# Antibody Fv edits against a DUF4296 domain-containing protein

The target is a DUF4296 domain-containing protein from a Bacteroidales bacterium.

Target sequence: MKNVLLIIVLFSFLSCSKKETTNKDIIPKENLSEIIADIQKAQALVNLKKDSNMTVRNLRLTDYNKEILKKHNVSEDKYNKSIDFYSSNQKEFSILLEMVSKKLK

Starting Fv, numbered sequentially along each chain: VH: EVQLQESGPSLVKPSQTLSLTCSVTGDSITRGLWSWIRKFPGNKLEYMGYIDKDGETNYHPSLKSRISITRDTSKNQYYLQLNSVTTEDTATYYCARRYGDYWGQGTSVTVSS VL: DIVLTQSPATLSVTPGDSVSLSCRASQSVMFLLHWYQQKSHESPRLLIKYATFRESGIPSRFSGSGSGTDFTLSINSVETEDFGMYFCQQILSYPHTFGGGTKLEIK

Predicted starting complex, target first:
């Protein structure tokens, strides 16, 4: 009777390094600047409509932010934490803000 | 959960140095930004300055000549030193993570003879 | 320094009213504006970050809007626990100045 020995153990040479995931929790500056610019454009659109009902205006703004973040496949938590991260370093923050400014023109 | 607690004297004489300690639990002061903010009588808030993850500081220009923010990472504490105080430095002093996502309880400091 | 002017200085309302608090910056701060609440005998609490994003745990009746120089904090149907001081803060450039505050009080 032949022994069927499956040599699964030889796959132990798979990944010997696990990358630190710290930077995976932070949106890269270029992508983040696109998201920020989209949110700022949505703010301007809501203001142009001049909806007199404050509740309707606020609901529309909230929905728009959700849709923008969904389109970019990012959570609100990750979005806010990414801005927090860059804003804690003045050089990086200046670069991010310049990118946003260019996208708003 | 992140908690910050101020400690130090409640009364300081004019021309002396005000020294306060912020003790942090639930986060490490080696990450992010750590701030001192004060509230004057009359509800005016002033952002005094911060110390960042690398130990670099930034101070309000009006305070730059007499303020010092330092830290002890082994105790997870950071400190405010304000030299040459006057009665105009009477305020409630807060420590805060970053620009104010978490605040300490505040400590009332009176500068008086 | 960037000056933030909050108006009105005092706003007297009945619980259930909806209100708007204004913060105007002396120059553009883009989206970099935070809102805080401070009740009597309490520390400030972050309500809204980056002009429009509610901090975790803040009731949905609070919302922020605006960009550039004009910002609004809105409270739909004020509750009795909402009375207190409200401050805006800009974080675009150092020093990260605060507005003078708006006192929300019961009519």

Every structure and binding outcome described here is a computational prediction, not a measurement.

## 1. Heavy R98L

Leucine replaces heavy R98, a CDR-H3 residue that lies against target D84 and forms a salt bridge with it. Predicted binding is weaker. The leucine finds no lasting partner, and a new contact between light Y94 and target Q90 apparently does not compensate. The starting design remains the parent.

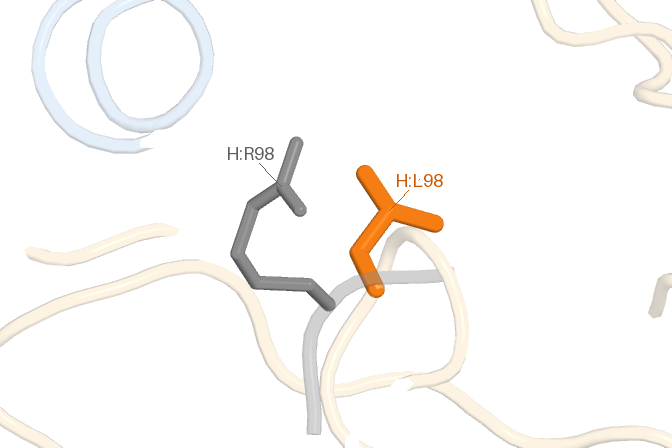
Heavy R98L, with the old binder overlaid on the new pose, shows the old side chain in gray and the new in orange, with no target residue (blue in other close-ups) near enough to draw. Only one of the repeated predictions is pictured each time, with dashes for its possible hydrogen bonds; only those that persist from model to model count as bonds in the text.

## 2. Light L32F

Light L32, in CDR-L1, rests on target F93 and L97 and becomes phenylalanine. The edit is predicted to be deleterious and is dropped. The ring touches target I83 and F93, the pose shifts, and neighboring light F31 loses target Q40 and L97. The extra bulk probably disturbs the loop's fit on this hydrophobic patch.

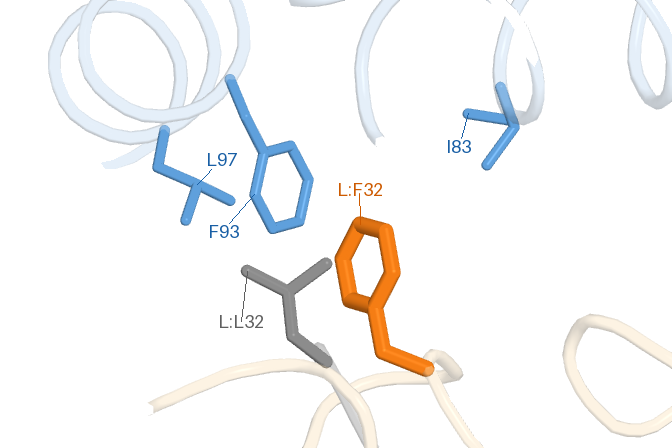
Light L32F is shown with target I83, F93 and L97.

## 3. Light F53Y

This edit adds a hydroxyl to light F53, which contacts target I39, N65, E76, Y79 and N80 from CDR-L2. It is predicted to be about neutral, and the parent stays. Tyrosine retains only target E76 and N80, so the outcome is milder than the contacts would suggest.

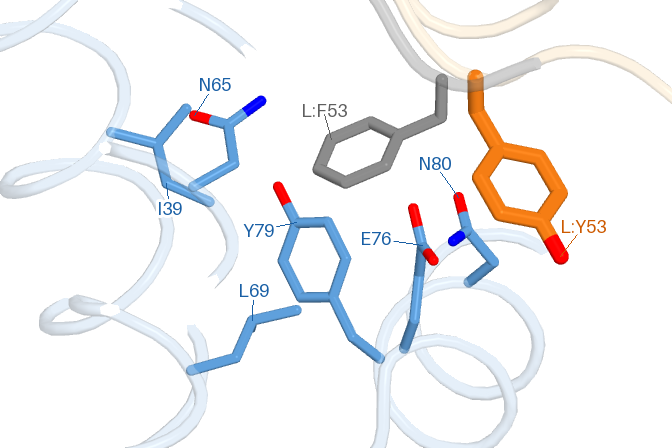
Light F53Y appears among target I39, N65, L69, E76, Y79 and N80.

## 4. Light L32I and light F53Y

The same tyrosine edit is paired with isoleucine in place of light L32, the partner of target F93 and L97. Predicted affinity decreases, and neither edit is kept. Isoleucine holds both partners and tyrosine hydrogen-bonds to target E76 and N80, but light F31 loses target I83. Since light F53Y alone is neutral, the β-branched isoleucine may be the poor fit, by itself or in this combination.

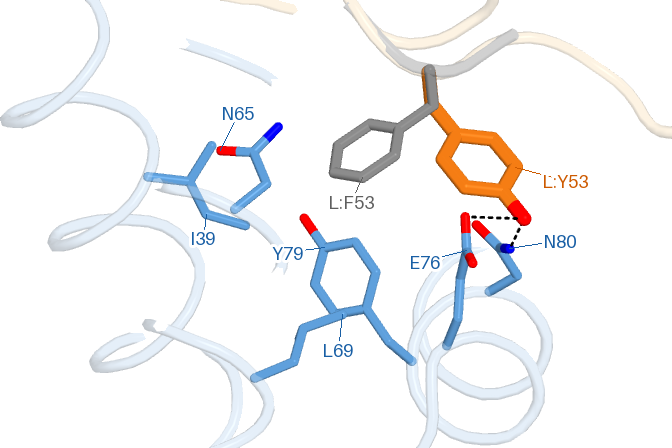
Light F53Y is drawn with target I39, N65, L69, E76, Y79 and N80.

## 5. Light E55G

Glycine replaces light E55, a CDR-L2 residue with no stable target contact. The variant is superior by the score and becomes the parent. Glycine makes no stable contact either, and heavy D101 now sits near the like-charged target D84, so the contacts do not explain the gain. Removing an acid may ease longer-range repulsion from this acidic surface.

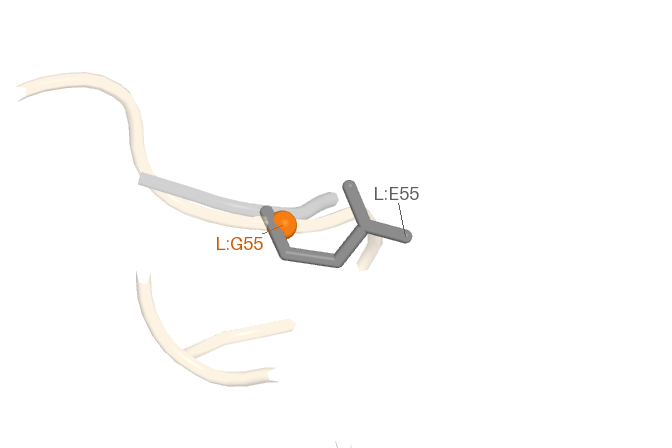
Light E55G is shown with no target residue in drawing range.

## 6. Heavy G32Y and light Y50F

Heavy G32, in CDR-H1, grazes target S88 and becomes tyrosine. Light Y50, in CDR-L2, touches target I83, hydrogen-bonds to the side chain and backbone of target D84, and becomes phenylalanine. Predicted binding is much weaker, and the pair is discarded.

Light F50 keeps target I83 but cannot make the hydrogen bonds, and light K49 loses its salt bridge to target D84. Heavy Y32 only brushes target D84 and S88. The missing hydroxyl is a plausible cause, though added bulk in CDR-H1 may contribute.

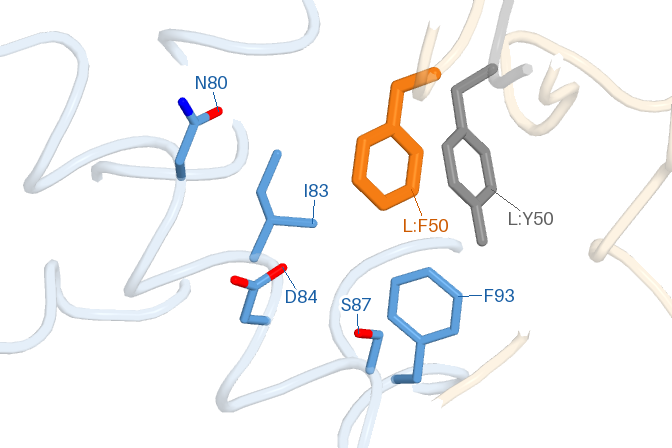
Light Y50F is shown beside target N80, I83, D84, S87 and F93.

## 7. Heavy R98E and light K49P

Both original residues form salt bridges with target D84. Heavy R98 also hydrogen-bonds to target S87 and S88 in this parent, while light K49, in the framework, lies against target N80. Their replacement by glutamate and proline is predicted to be beneficial, and both edits carry forward.

Heavy E98 merely skims target S88, and light P49 stays against target N80. Nearby, light Y50 gains a hydrogen bond to target S87 and light F53 reaches target L69, although some other contacts lapse. Better seating of CDR-L2 may outweigh the lost salt bridges, but neither edit can be credited separately.

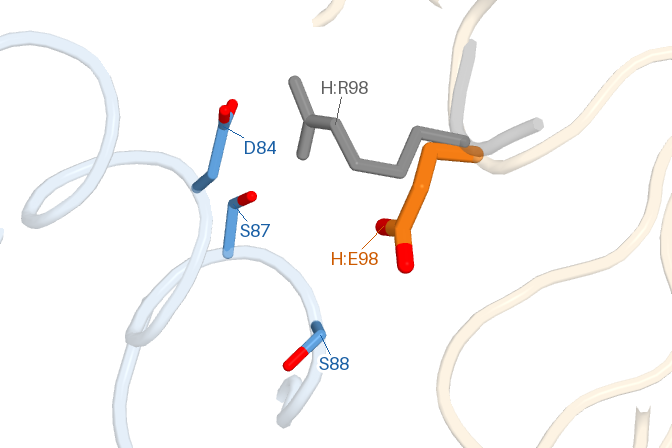
Heavy R98E appears with target D84, S87 and S88.

## 8. Heavy G32D

Aspartate replaces heavy G32, which has only a glancing contact with target S88. Predicted affinity decreases sharply, so the parent stands. No reliable pose emerges from which to read new contacts. One possibility is that another carboxylate, added to heavy E98 and D101, is poorly tolerated in the region of target D84.

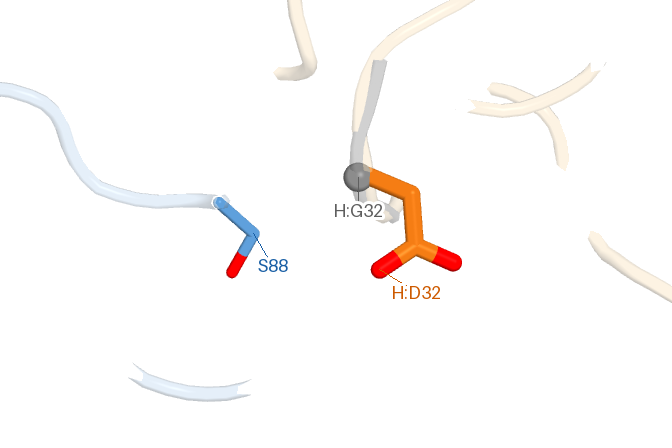
Heavy G32D, overlaid on the parent's pose, is shown with target S88.

## 9. Light P49K and light F53Y

Light P49, against target N80, reverts to lysine. Tyrosine replaces light F53, now nestled among target I39, N65, L69, E76 and Y79. The variant is far inferior by the score and is set aside.

Lysine restores the salt bridge to target D84, but the pose moves and tyrosine touches only target E76 and N80. Light T52 and R54 also lose contacts. The recovered charge pair seems unable to pay for a less well seated CDR-L2.

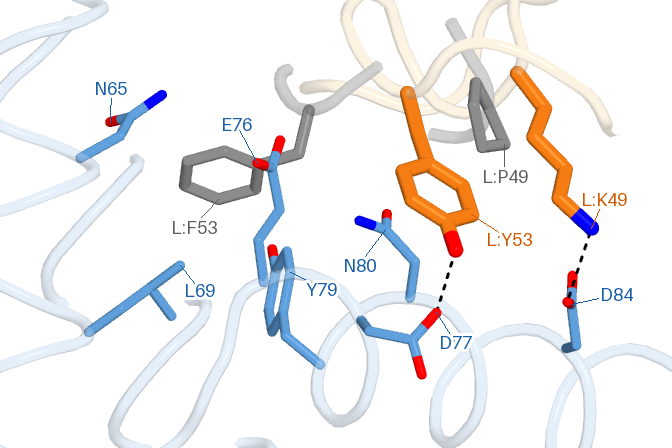
Light P49K and F53Y are shown with target N65, L69, E76, D77, Y79, N80 and D84.

## 10. Heavy G32S and light I91V

Serine replaces heavy G32, at the edge of target S88, and valine replaces light I91, a CDR-L3 residue that just reaches target F93. Predicted affinity increases, making this the new parent.

Serine has no persistent contact, and valine remains marginal. Elsewhere, heavy L33 and Y99 settle against target S88 and heavy K53 hydrogen-bonds to it, while light Y50 loses its bond to target S87. The pair probably acts indirectly by adjusting how the heavy loops sit.

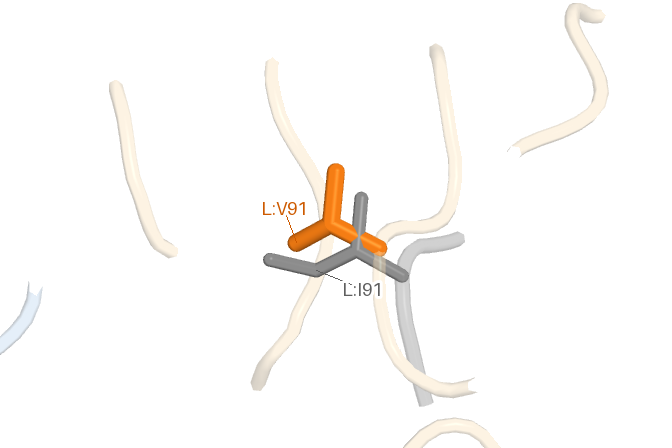
Light I91V is shown without target residues, none being close enough.

## 11. Heavy K53R and light S93K

Heavy K53, the CDR-H2 residue bonded to target S88, becomes arginine. Light S93, in CDR-L3, has no regular partner and becomes lysine. Together they are predicted to be strongly deleterious and are not retained.

Arginine touches and hydrogen-bonds to target F85 and S88, the new lysine stays unengaged, and heavy Y99 leaves target S88. Arginine may displace that tyrosine, but the contacts hardly explain so large a decline.

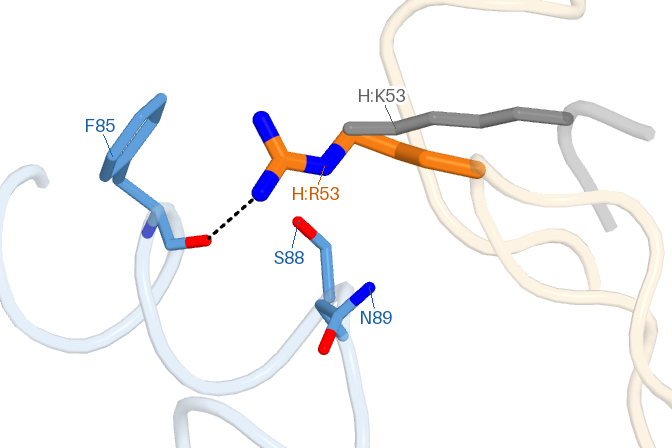
Heavy K53R is drawn beside target F85, S88 and N89.

## 12. Heavy K53R and light F53Y

Arginine again replaces heavy K53 at target S88, now with tyrosine replacing light F53 in the site around target I39, L69 and Y79. Predicted binding is far weaker, and the parent is unchanged. The pose is too uncertain to assign contacts. Both edits enlarge an engaged side chain, which might strain the fit in two places at once.

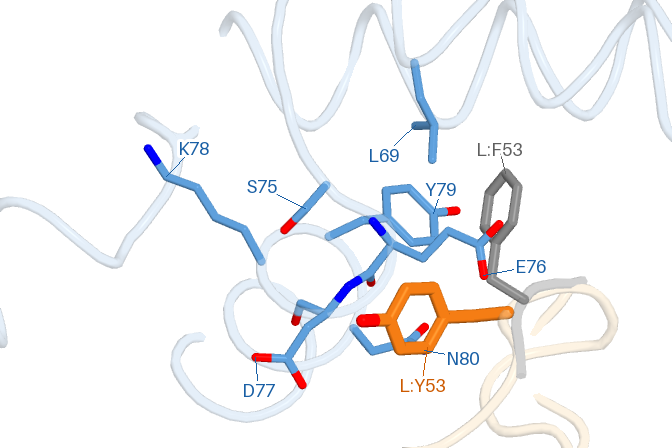
Light F53Y, overlaid on the parent's pose, appears with target residues including L69, E76, Y79 and N80.

## 13. Heavy K53R and light P49K

Heavy K53, bonded to target S88, becomes arginine, while light P49, beside target N80, becomes lysine. A large decrease in predicted affinity follows, and both edits are dropped.

Arginine engages target F85 and S88, and lysine bridges to target D84. However, the pose shifts, heavy Y99 loses target D84 and S88, and light T52 loses target N65. The new polar bonds appear to come at the expense of existing packing.

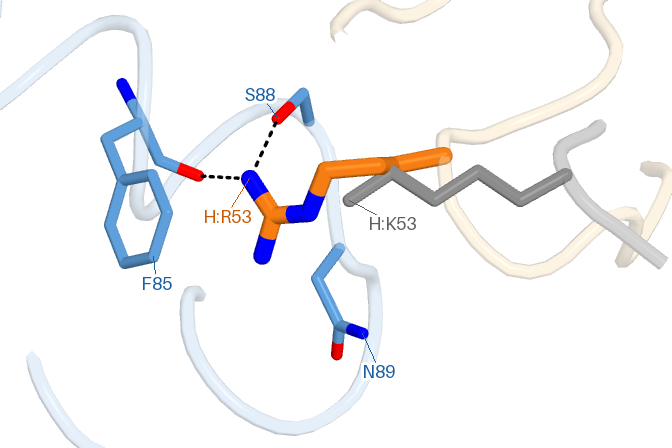
Heavy K53R is shown with target F85, S88 and N89.

## 14. Heavy Y99E and light F31Y

Glutamate replaces heavy Y99, which covers target D84 and S88 from CDR-H3. Tyrosine replaces light F31, which meets target I36, I83 and L97 from CDR-L1. By the score the variant is greatly inferior, so the parent stays. No dependable pose is found. An acid near target D84 and a hydroxyl in a hydrophobic patch could each be costly.

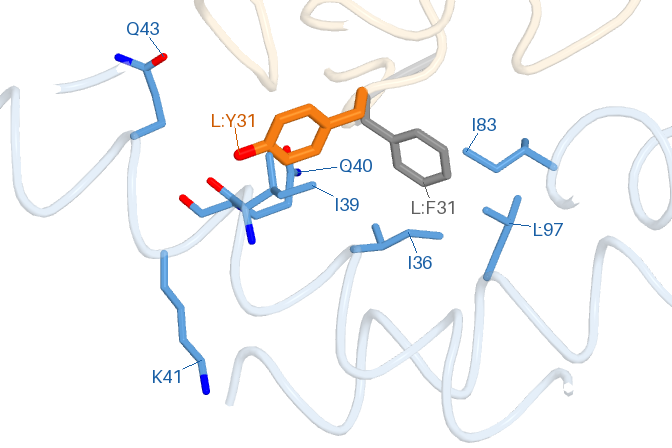
Light F31Y, overlaid on the parent's pose, is shown with target residues including I36, Q40, I83 and L97.

## 15. Light F31I and light L32N

Light F31 and L32 together cover target I36, I83, F93 and L97, and become isoleucine and asparagine. Predicted binding is much weaker, and neither edit is adopted.

Isoleucine touches target I36, Q40 and I83, and asparagine keeps target F93, but both lose target L97. The pose changes, with heavy L33, K53 and Y99 all leaving target S88. This suggests that hydrophobic packing by CDR-L1 helps position the whole Fv.

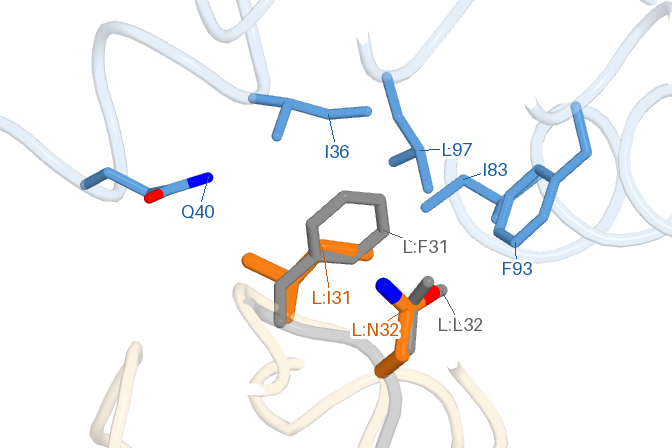
Light F31I and L32N appear with target I36, Q40, I83, F93 and L97.

## 16. Heavy Y99F

This edit removes the hydroxyl from heavy Y99, which lies against target D84 and S88. It is predicted to be deleterious, and tyrosine is kept. Phenylalanine only grazes target S87, while heavy D54 and light Y50 gain hydrogen bonds to target N89 and S87, respectively. The hydroxyl probably helps hold the ring against this polar surface.

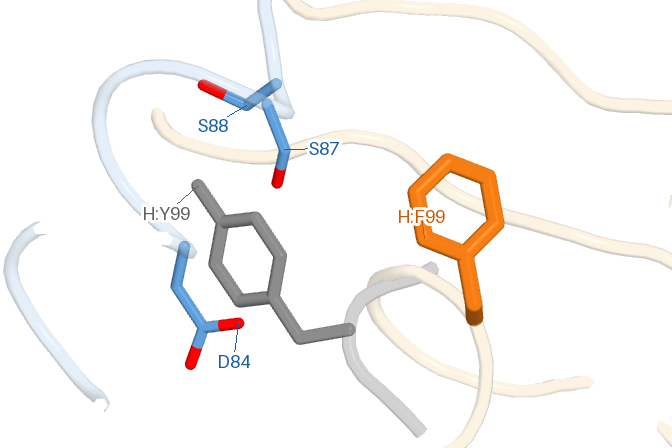
Heavy Y99F is drawn with target D84, S87 and S88.

## The best design and what the target favors

The design from trial 10 is the best overall, with far stronger predicted binding than the start and a confidently modelled interface. It carries heavy G32S and R98E with light K49P, E55G and I91V.

Final sequence: VH: EVQLQESGPSLVKPSQTLSLTCSVTGDSITRSLWSWIRKFPGNKLEYMGYIDKDGETNYHPSLKSRISITRDTSKNQYYLQLNSVTTEDTATYYCAREYGDYWGQGTSVTVSS VL: DIVLTQSPATLSVTPGDSVSLSCRASQSVMFLLHWYQQKSHESPRLLIPYATFRGSGIPSRFSGSGSGTDFTLSINSVETEDFGMYFCQQVLSYPHTFGGGTKLEIK

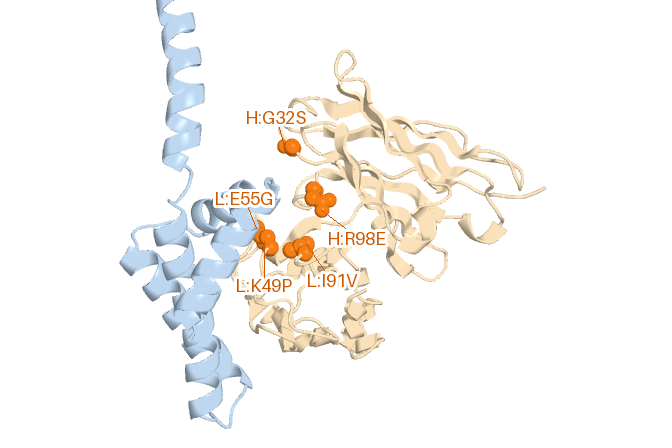
The final complex shows the target in pale blue and the binder in pale orange, with side chains that differ from the start as orange spheres.

The predictions favor a closely fitted hydrophobic CDR-L1, with light M30, F31 and L32 covering target I36, I83, F93, L97 and V100. In CDR-L2, they favor the hydroxyl of light Y50 at target D84 and an aromatic ring at light 53, where phenylalanine reaches target I39, L69 and Y79 and tyrosine offers no gain. The polar surface around target S88 suits heavy L33 together with the hydrogen-bond donor heavy K53 and the polar aromatic heavy Y99.

Predicted gains come from edits around these anchors: glycine at light 55, light P49 paired with heavy E98, and heavy S32 paired with light V91. The predictions disfavor phenylalanine at light 32 or heavy 99 and aspartate at heavy 32. Arginine at heavy 53, a return to lysine at light 49 and more polar CDR-L1 residues also fare poorly, though only tested alongside other edits. On this target, preserving the packing appears to matter more to predicted affinity than adding a salt bridge or hydrogen bond.